The binder covers a helical surface on the ATP synthase epsilon chain of a Puniceicoccaceae bacterium, where aliphatic side chains lie among glutamines, glutamates and arginines. It is a nanobody (VHH), and its residues, like the target's, are numbered sequentially along the chain shown. Every structure and binding outcome described here is predicted by computation rather than measured.

Target sequence: MLKLEIISPFEKVLSTEAKQVILPTQMGEVGLLKGHVPLMTQLKLGVLKVFSSGGEVSYAIKGGYAQLVANTVSVLTDEARASSDINAADLQTEISALEKKLVDLESEAEASGTKEHASAHQQERIREALRFCQLQASLLNQR

Starting nanobody: DVQLVESGGGLVQPGGSLRLSCAASESYFSLFSMAWYRQGPGEQRELVAVIAPDGTTTYADSVKGRFTISRDNAKNMVYLLMSNLRPEDTAVYYCNRRYTDPWGQGTQVTVSS

The predicted pose of the binder on its target:
């Protein structure tokens, strides 16, 4: 059994034992089992899968890093959500707020008349948040 | 995995009508605002119309009163009914979720006498 910990800036999201962990790495999916050599890898926005005696559980993760040391998989991410914890109404509220922010930023950039959008980095952060919402929504459709 | 497929374009006379369709994958259509954009020859892509999940709509000033956006969440479809078409409406039309998906191929609308 592997030990799995998923950690965000504000909390330990999950601590459990697993037979297998499948990571969404920048290089593709990576499956981890007990006895796997140590590794450290970057994660992309994607689905982390945990296989245990109780079956498969999926987590939406917003990128980050993973390491495997001494049969402990540590996942450090800005945000993680178990598929069972995703609520359609809450997600729709978040999407609406993000879409409004993006519209407001686009309007401000047009009004400024600058060659380079002063808000370009903020717009990209909001698009990434919307992509994470899209990932979460895809897990709702699968359950 | 998410695909948006536009259809319904064609050649039409000024004053005519067309109905564009956008088919979305089933994965998460109903949670997002959907939009139609257009890009004329040598122009930047511009927002035409938006429809929110609750059916609330907004339109660019250039099409207000002539175009109607609608959606069918059960079928994962978005529509753009275009009436009283003008030569200036000639463009490739695209549907999208506010720049969060890759752009599709679009559907060509040509308004010419």
């Amino acid at each position: 059994m592997l030990k799995l910990e998923i950690i965000s800036p504000f909390e330990k999201v999950l601590s459990t034992e697993a037979k297998q962990v499948i990571l969404p790495t920048q290089m593709g999916e990576v499956g981890l089992l007990k006895g796997h050599v140590p590794l450290m890898t970057q994660l992309k926005l994607g689905v982390l899968k945990v296989f245990s005696s109780g079956g498969e559980v999926s987590y939406a993760i917003k990128g980050g890093y993973a390491q495997l040391v001494a049969n402990t998989v540590s996942v450090l991410t800005d945000e993680a959500r178990a598929s069972s914890d995703i609520n359609a109404a809450d997600l729709q509220t978040e999407i609406s707020a993000l879409e409004k922010k993006l519209v407001d930023l686009e309007s401000e950039a047009e009004a400024s008349g600058t060659k380079e959008h002063a808000s370009a980095h903020q717009q990209e952060r909001i698009r990434e948040a919307l992509r994470f919402c899209q990932l979460q929504a895809s897990l709702l459709n699968q359950r | 995995d998410v695909q948006l497929v536009e259809s319904g374009g064609g050649l039409v006379q000024p004053g005519g009508s067309l109905r564009l369709s956008c088919a979305a994958s089933e994965s998460y259509f109903s949670l997002f605002s959907m939009a139609w954009y257009r890009q004329g020859p040598g122009e930047q892509r511009e927002l035409v119309a938006v429809i929110a999940p609750d059916g609330t709509t907004t339109y660019a000033d250039s099409v207000k009163g002539r175009f109607t956006i609608s959606r069918d969440n059960a079928k994962n479809m978005v529509y753009l009914l275009m009436s009283n078409l003008r030569p200036e409406d000639t463009a490739v039309y695209y549907c999208n979720r506010r720049y969060t998906d890759p752009w599709g191929q679009g559907t060509q609308v040509t308004v010419s006498s």

The starting nanobody meets this surface mainly through its CDR1 and CDR3 loops. Each variant carries mutations in the nanobody and is compared with the parent sequence, the best design up to that point.

## Ser27Lys and Arg97Gly

Ser27Lys in CDR1 with Arg97Gly in CDR3 scores below the parent sequence. Ser27 only grazes target Asn141, whereas Arg97 rests against target Gln134. Glycine removes that supporting side chain, a plausible cost, but the variant cannot be placed reliably and either mutation could be responsible.

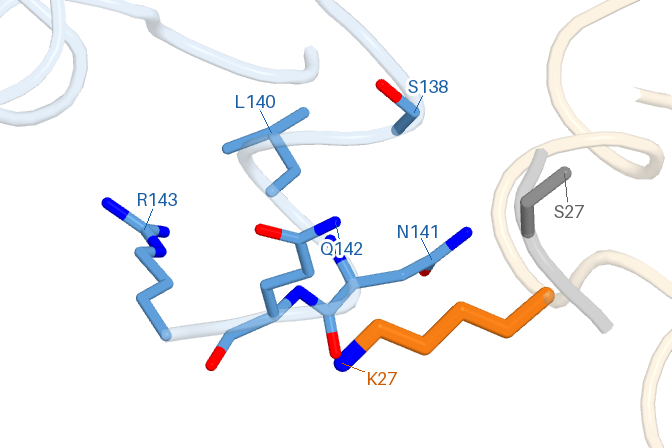
Ser27Lys overlaid on the parent pose near target Ser138 and Asn141, with the old side chain gray, the new one orange and target residues blue. The close-ups each come from a single predicted structure, whose polar contacts are dashed; the text follows the consensus of the predictions, so the two can differ.

## Phe32Arg and Ser33Tyr

The CDR1 pair Phe32Arg and Ser33Tyr scores far below the parent sequence. Phe32 lies against target Ile95, Cys133 and Gln134, while Ser33 hydrogen-bonds to target Glu99 through both backbone and side chain. No dependable binding geometry emerges, perhaps because a charge enters a largely nonpolar patch and a bulky ring crowds a close polar contact.

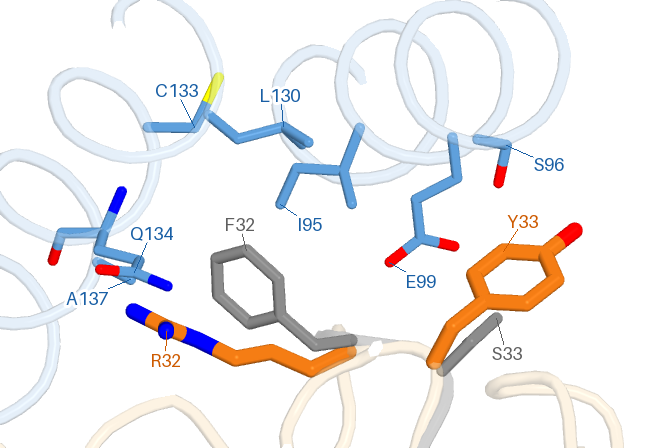
Phe32Arg and Ser33Tyr overlaid on the parent pose, with target Ile95, Glu99 and Cys133.

## Ser33Ala and Tyr99Ile

With Ser33Ala and the CDR3 mutation Tyr99Ile, the nanobody scores below the parent sequence. Alanine lacks the hydroxyl that bonds to target Glu99, and isoleucine replaces a ring that leans on target Arg127. Either loss could matter, although the new contacts are uncertain.

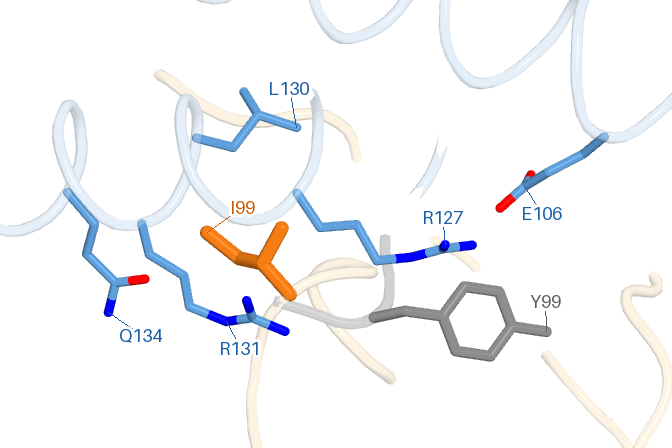
Tyr99Ile beside target Glu106, Arg127 and Leu130.

## Asp101Thr

Asp101Thr in CDR3 scores about level with the parent sequence and is not kept. The aspartate just brushes target Gln134, and threonine makes no lasting contact. Binder Arg97 gains a hydrogen bond to that glutamine, without evident benefit.

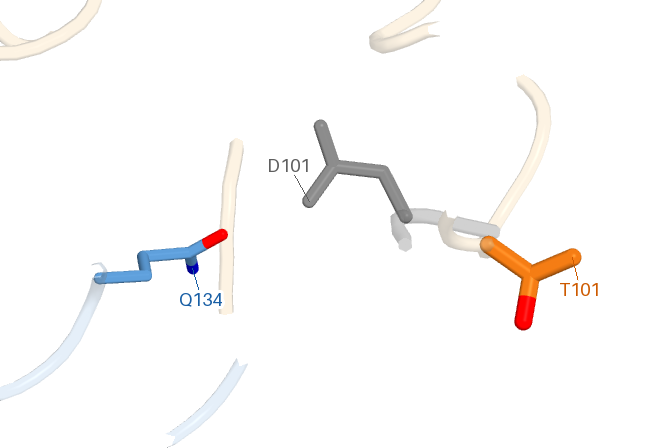
Asp101Thr beside target Gln134.

## Ser33Lys and Thr100Ser

Combining Ser33Lys with Thr100Ser gives a variant that scores far below the parent sequence. Thr100, in CDR3, touches target Leu130 and hydrogen-bonds to Gln134; serine keeps its hydroxyl but drops its methyl group. Lysine complements target Glu99 in charge, yet may be too long to reproduce the bonding of binder Ser33. Without a trustworthy model of the complex, this remains conjecture.

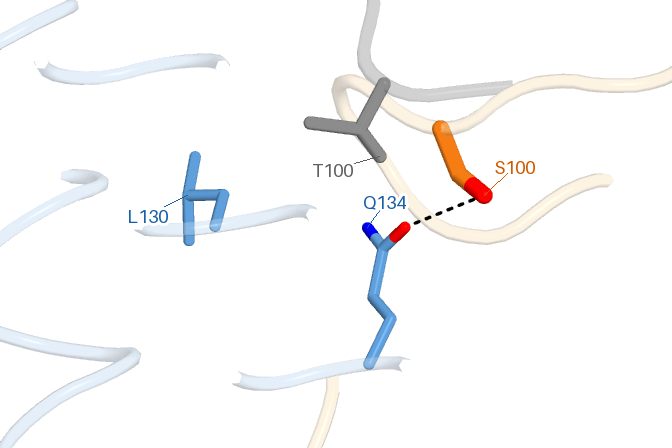
Thr100Ser with target Leu130 and Gln134.

## Phe32Ala and Pro53Leu

Phe32Ala, joined by Pro53Leu in CDR2, scores far below the parent sequence. Pro53 scarcely reaches target Gln92, so the more obvious loss is the ring that covers target Ile95 and Cys133. The variant's orientation is unresolved, however, and replacing a rigid proline could also disturb CDR2.

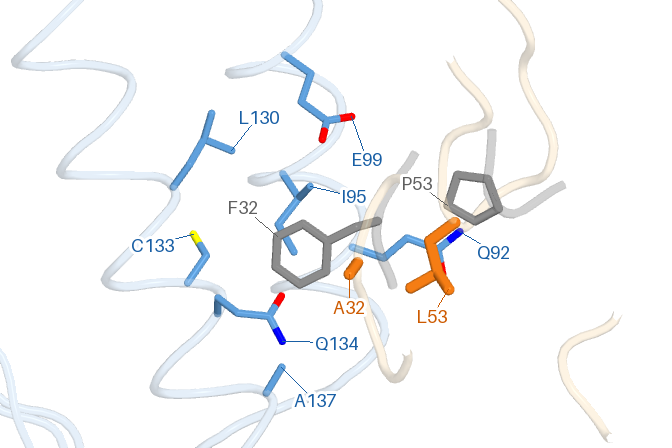
Phe32Ala and Pro53Leu with target Gln92, Ile95 and Cys133.

## Phe32Met and Arg98His

The variant carrying Phe32Met and Arg98His scores far below the parent sequence. Arg98, in CDR3, forms a salt bridge with target Glu106 that a shorter, mostly neutral histidine is unlikely to sustain. Methionine keeps binder position 32 hydrophobic but lacks a flat, rigid face. The prediction settles on no clear arrangement, and the two effects cannot be separated.

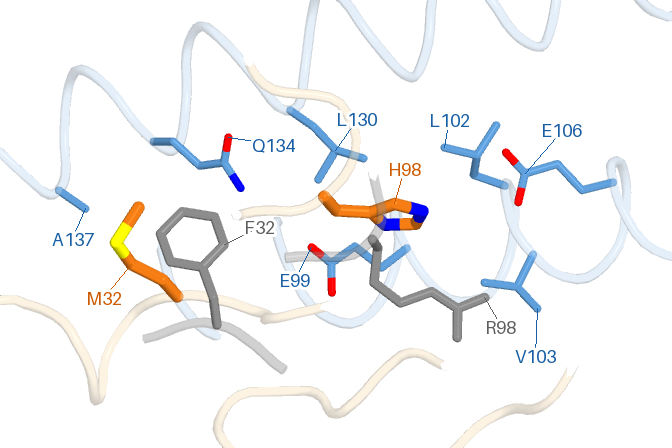
Phe32Met and Arg98His with target Glu99, Glu106 and Gln134.

## Asp101Gly

Asp101Gly scores above the parent sequence and is carried forward. Glycine gives up a marginal contact with target Gln134 and makes no steady one of its own. Elsewhere, binder Glu26 gains a hydrogen bond to target Asn141, binder Arg97 gains one to target Gln134, and binder Tyr99 reaches target Leu102. Threonine also removes the charge and yields the Arg97 bond, so glycine's advantage may lie in a backbone freedom that lets CDR3 settle.

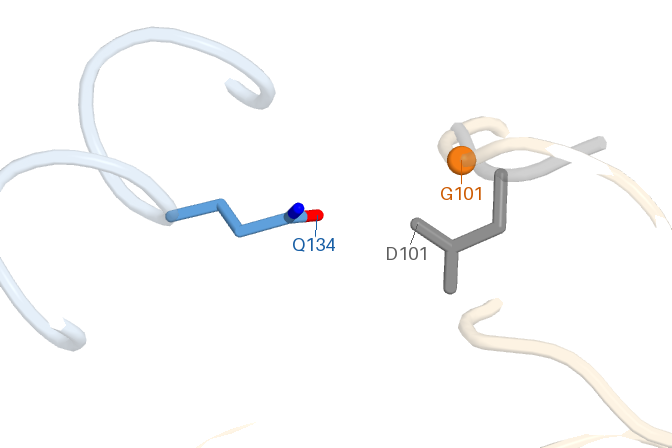
Asp101Gly beside target Gln134.

## Tyr28Phe and Pro53Thr

Together, Tyr28Phe and Pro53Thr score below the new parent sequence. Tyr28, in CDR1, spreads across target Gln134, Ala137, Ser138 and Asn141, whereas phenylalanine shifts to Leu140 and Asn141. Binder position 53 still only skims target Gln92, and binder Thr100 gains a hydrogen bond to target Gln134. The displaced ring seems the likelier cost, though it is not tested alone.

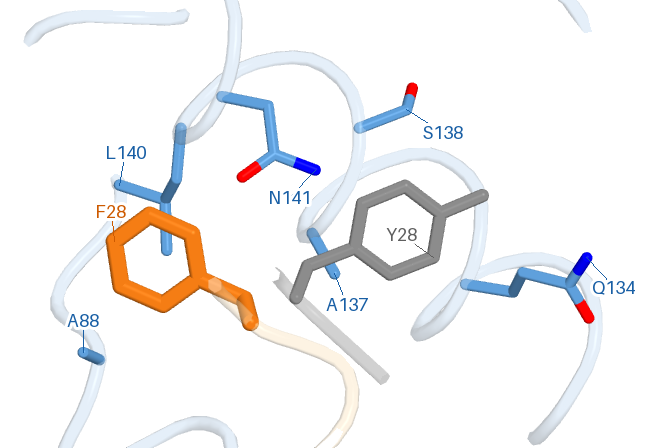
Tyr28Phe with target Gln134, Ala137, Leu140 and Asn141.

## Tyr28Leu and Phe32Thr

Tyr28Leu with Phe32Thr scores far below the parent sequence. The two original rings share target Gln134 and between them cover a stretch from Ile95 across to Asn141. The smaller replacements probably cannot fill this area, and the variant finds no convincing fit.

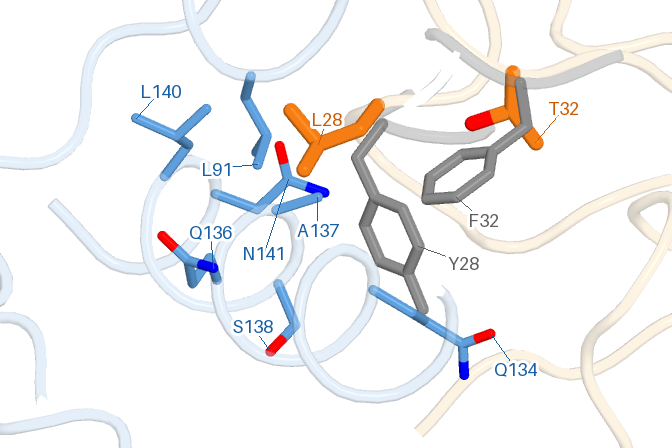
Tyr28Leu and Phe32Thr overlaid on the parent pose, with target Leu91, Gln134 and Ala137.

## Ser30Arg and Thr100Leu

Ser30Arg in CDR1 and Thr100Leu in CDR3 score far above the parent sequence, and both are retained. Ser30 lightly touches target Gln92, and arginine does little more, grazing Ala88 as well. Thr100 lies against target Leu130 and Arg131, while leucine keeps only Leu130; binder Phe32 also loses target Cys133. Pairing two leucines may bury nonpolar surface more effectively, but the contacts do not explain so large a gain.

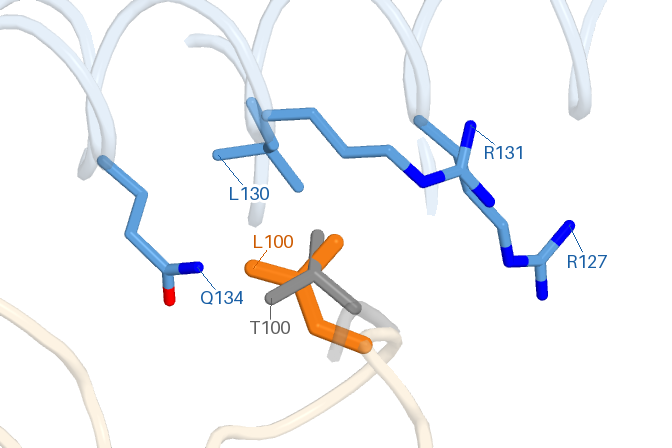
Thr100Leu with target Arg127, Leu130 and Arg131.

## Leu31Phe and Tyr99Phe

Adding Leu31Phe and Tyr99Phe produces a variant that scores above the parent sequence and replaces it. Leu31, in CDR1, contacts target Gln92 and Ile95. Phenylalanine keeps both, extends to target Ala88, Ala137 and Leu140, and adds a backbone hydrogen bond to Gln92.

At binder position 99, losing the hydroxyl costs hydrogen bonds to target Glu106 and the Val103 backbone. The ring stays on target Glu99, Leu102 and Val103, and the backbone bond to Arg127 survives. Binder Arg98 now forms a salt bridge with target Glu106, and binder Arg30 bonds to target Asn141. The wider reach of Phe31 is an attractive explanation, but either mutation may contribute.

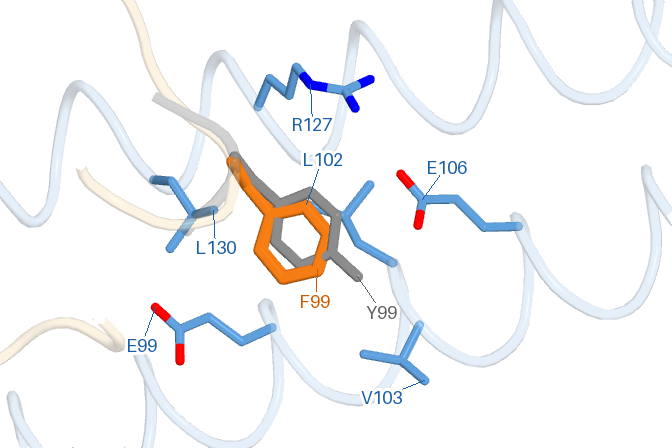
Tyr99Phe with target Leu102, Val103, Glu106 and Arg127.

## Tyr28Ser and Phe31His

Tyr28Ser plus Phe31His scores far below the parent sequence. Serine retains target Ala137 and Ser138 but loses Gln134. Histidine preserves the backbone bond to target Gln92, yet of the residues that phenylalanine covers it lies only against Ala137. Smaller, more polar side chains appear to leave too much of this surface exposed.

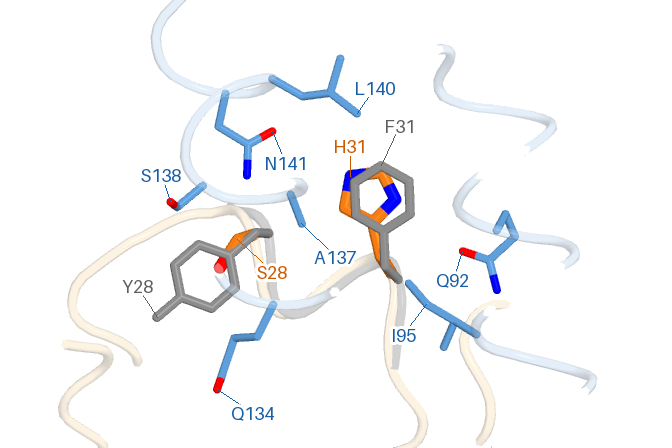
Tyr28Ser and Phe31His with target Gln92, Ile95, Gln134 and Ala137.

## Arg30Lys and Phe99Ser

With Arg30Lys and Phe99Ser, the design scores far below the parent sequence. Lysine loses the hydrogen bond to target Asn141. Serine leaves the patch formed by target Glu99, Leu102 and Val103, and merely grazes Arg127 and Arg131. Binder Leu100 picks up target Arg127, while binder Pro53 slips from its contact with target Gln92. The uncovered patch probably accounts for part of the drop.

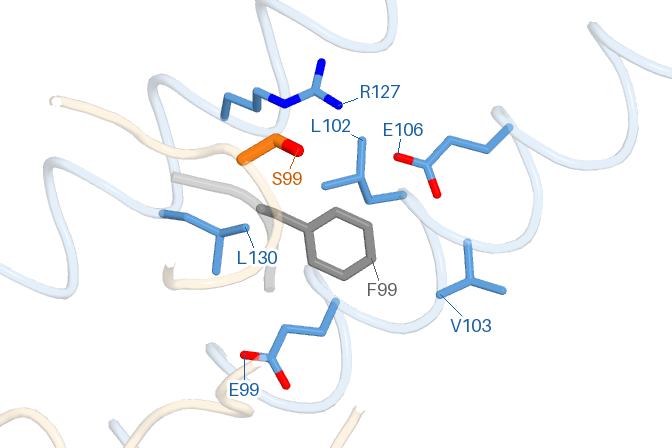
Phe99Ser with target Glu99, Leu102, Val103 and Arg127.

## Pro53Ser

Pro53Ser scores roughly the same as the parent sequence, which keeps its proline. The proline ring rests on target Gln92, and serine hydrogen-bonds to it instead. Glutamine offers both methylene groups and an amide, so the two kinds of contact may be of similar worth.

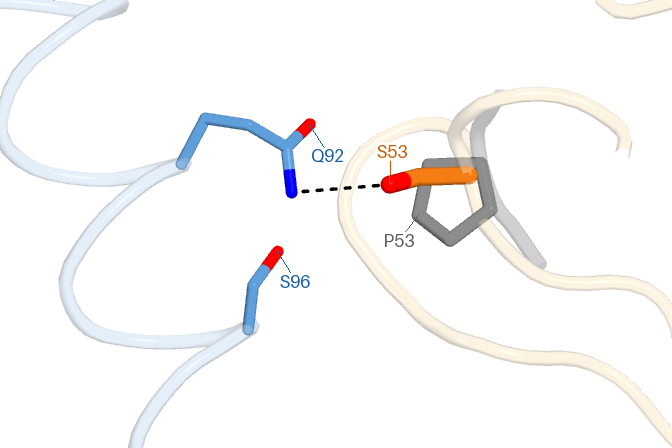
Pro53Ser beside target Gln92 and Ser96.

## Tyr28Ile and Phe31Leu

The pair Tyr28Ile and Phe31Leu scores below the parent sequence. Isoleucine holds target Gln134 and Ala137 and trades Ser138 for Asn141, which loses its bond to binder Arg30. Leucine touches only target Gln92, without the backbone hydrogen bond. Hydrophobicity alone seems an incomplete substitute for the breadth of these rings.

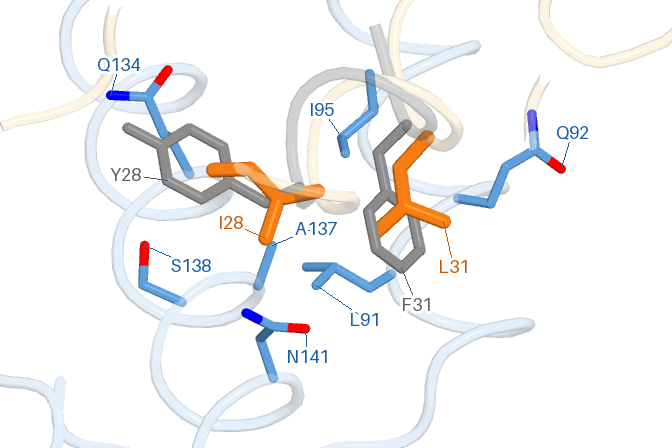
Tyr28Ile and Phe31Leu with target Gln92, Ile95, Ala137 and Asn141.

## Arg30Glu and Phe99Trp

Arg30Glu combined with Phe99Trp scores below the parent sequence. Glutamate gives up the bond to target Asn141 and finds no stable partner. Tryptophan extends the ring's coverage to target Glu106, Arg127 and Leu130 and hydrogen-bonds to Glu106, but the backbone bond to Arg127 disappears.

CDR1 shifts too: Tyr28 exchanges target Gln134 and Ser138 for Leu140 and Asn141, and binder Phe31 gains target Leu91 while losing its backbone bond to Gln92. The added surface apparently does not repay the lost hydrogen bonds.

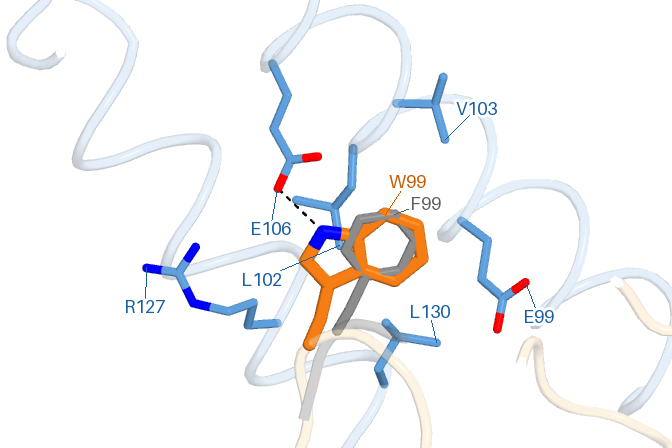
Phe99Trp with target Leu102, Glu106, Arg127 and Leu130.

## Phe99Asn and Leu100Tyr

A variant with Phe99Asn and Leu100Tyr scores far below the parent sequence. Asparagine abandons target Leu102 and Val103 and only skims Arg127 and Arg131. Tyrosine keeps leucine's contact with target Leu130, adds Arg127 and Arg131, and forms hydrogen bonds with Glu99 and Arg131. Meanwhile, binder Tyr28, Arg30 and Pro53 lose target Gln134, Asn141 and Gln92, respectively. A ring at binder position 100 seems unable to stand in for one at 99.

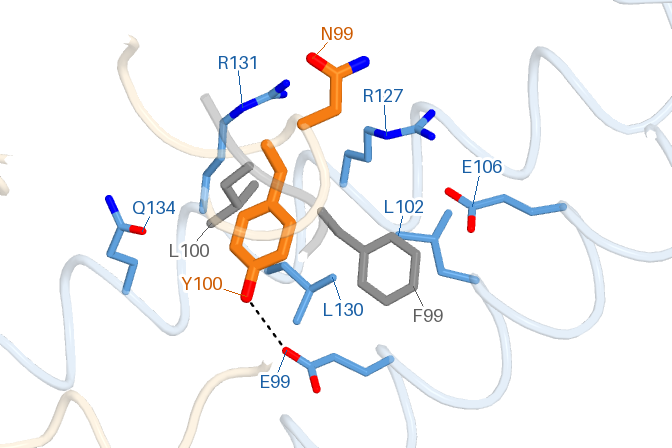
Phe99Asn and Leu100Tyr with target Glu99, Leu102, Leu130 and Arg131.

## The resulting interface

The best design overall carries Ser30Arg, Leu31Phe, Tyr99Phe, Thr100Leu and Asp101Gly. It scores far above the starting nanobody, and its interface is predicted with confidence.

Final nanobody: DVQLVESGGGLVQPGGSLRLSCAASESYFRFFSMAWYRQGPGEQRELVAVIAPDGTTTYADSVKGRFTISRDNAKNMVYLLMSNLRPEDTAVYYCNRRFLGPWGQGTQVTVSS

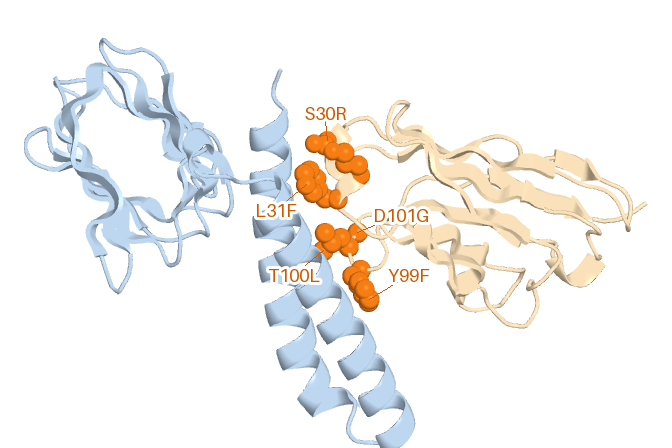
The whole final complex, with the target pale blue, the binder pale orange and side chains that differ from the start as orange spheres.

The predictions favor a binder that lays aromatic rings across the target's helices. In CDR1, Tyr28 covers target Gln134, Ala137 and Ser138; binder Phe31 spans from target Ala88 and Ile95 to Leu140; and binder Phe32 sits on target Ile95 and Gln134. In CDR3, Phe99 covers target Leu102 and Val103, with the aliphatic Leu100 against target Leu130. Glycine at binder position 101 is the only improvement isolated by a single mutation, and it appears to act indirectly.

Polar contacts complete the favored interface: a small hydroxyl at binder position 33 for target Glu99, and arginines at binder positions 30, 97 and 98 for target Asn141, Gln134 and Glu106, respectively. Binder position 53 accepts either proline or serine.

The predictions disfavor replacing the rings with small, polar or aliphatic side chains, altering binder Ser33, and removing the interface arginines, although all of these lessons come from paired mutations. Added bulk or a new hydrogen bond is not expected to strengthen binding when it comes at the expense of these established contacts.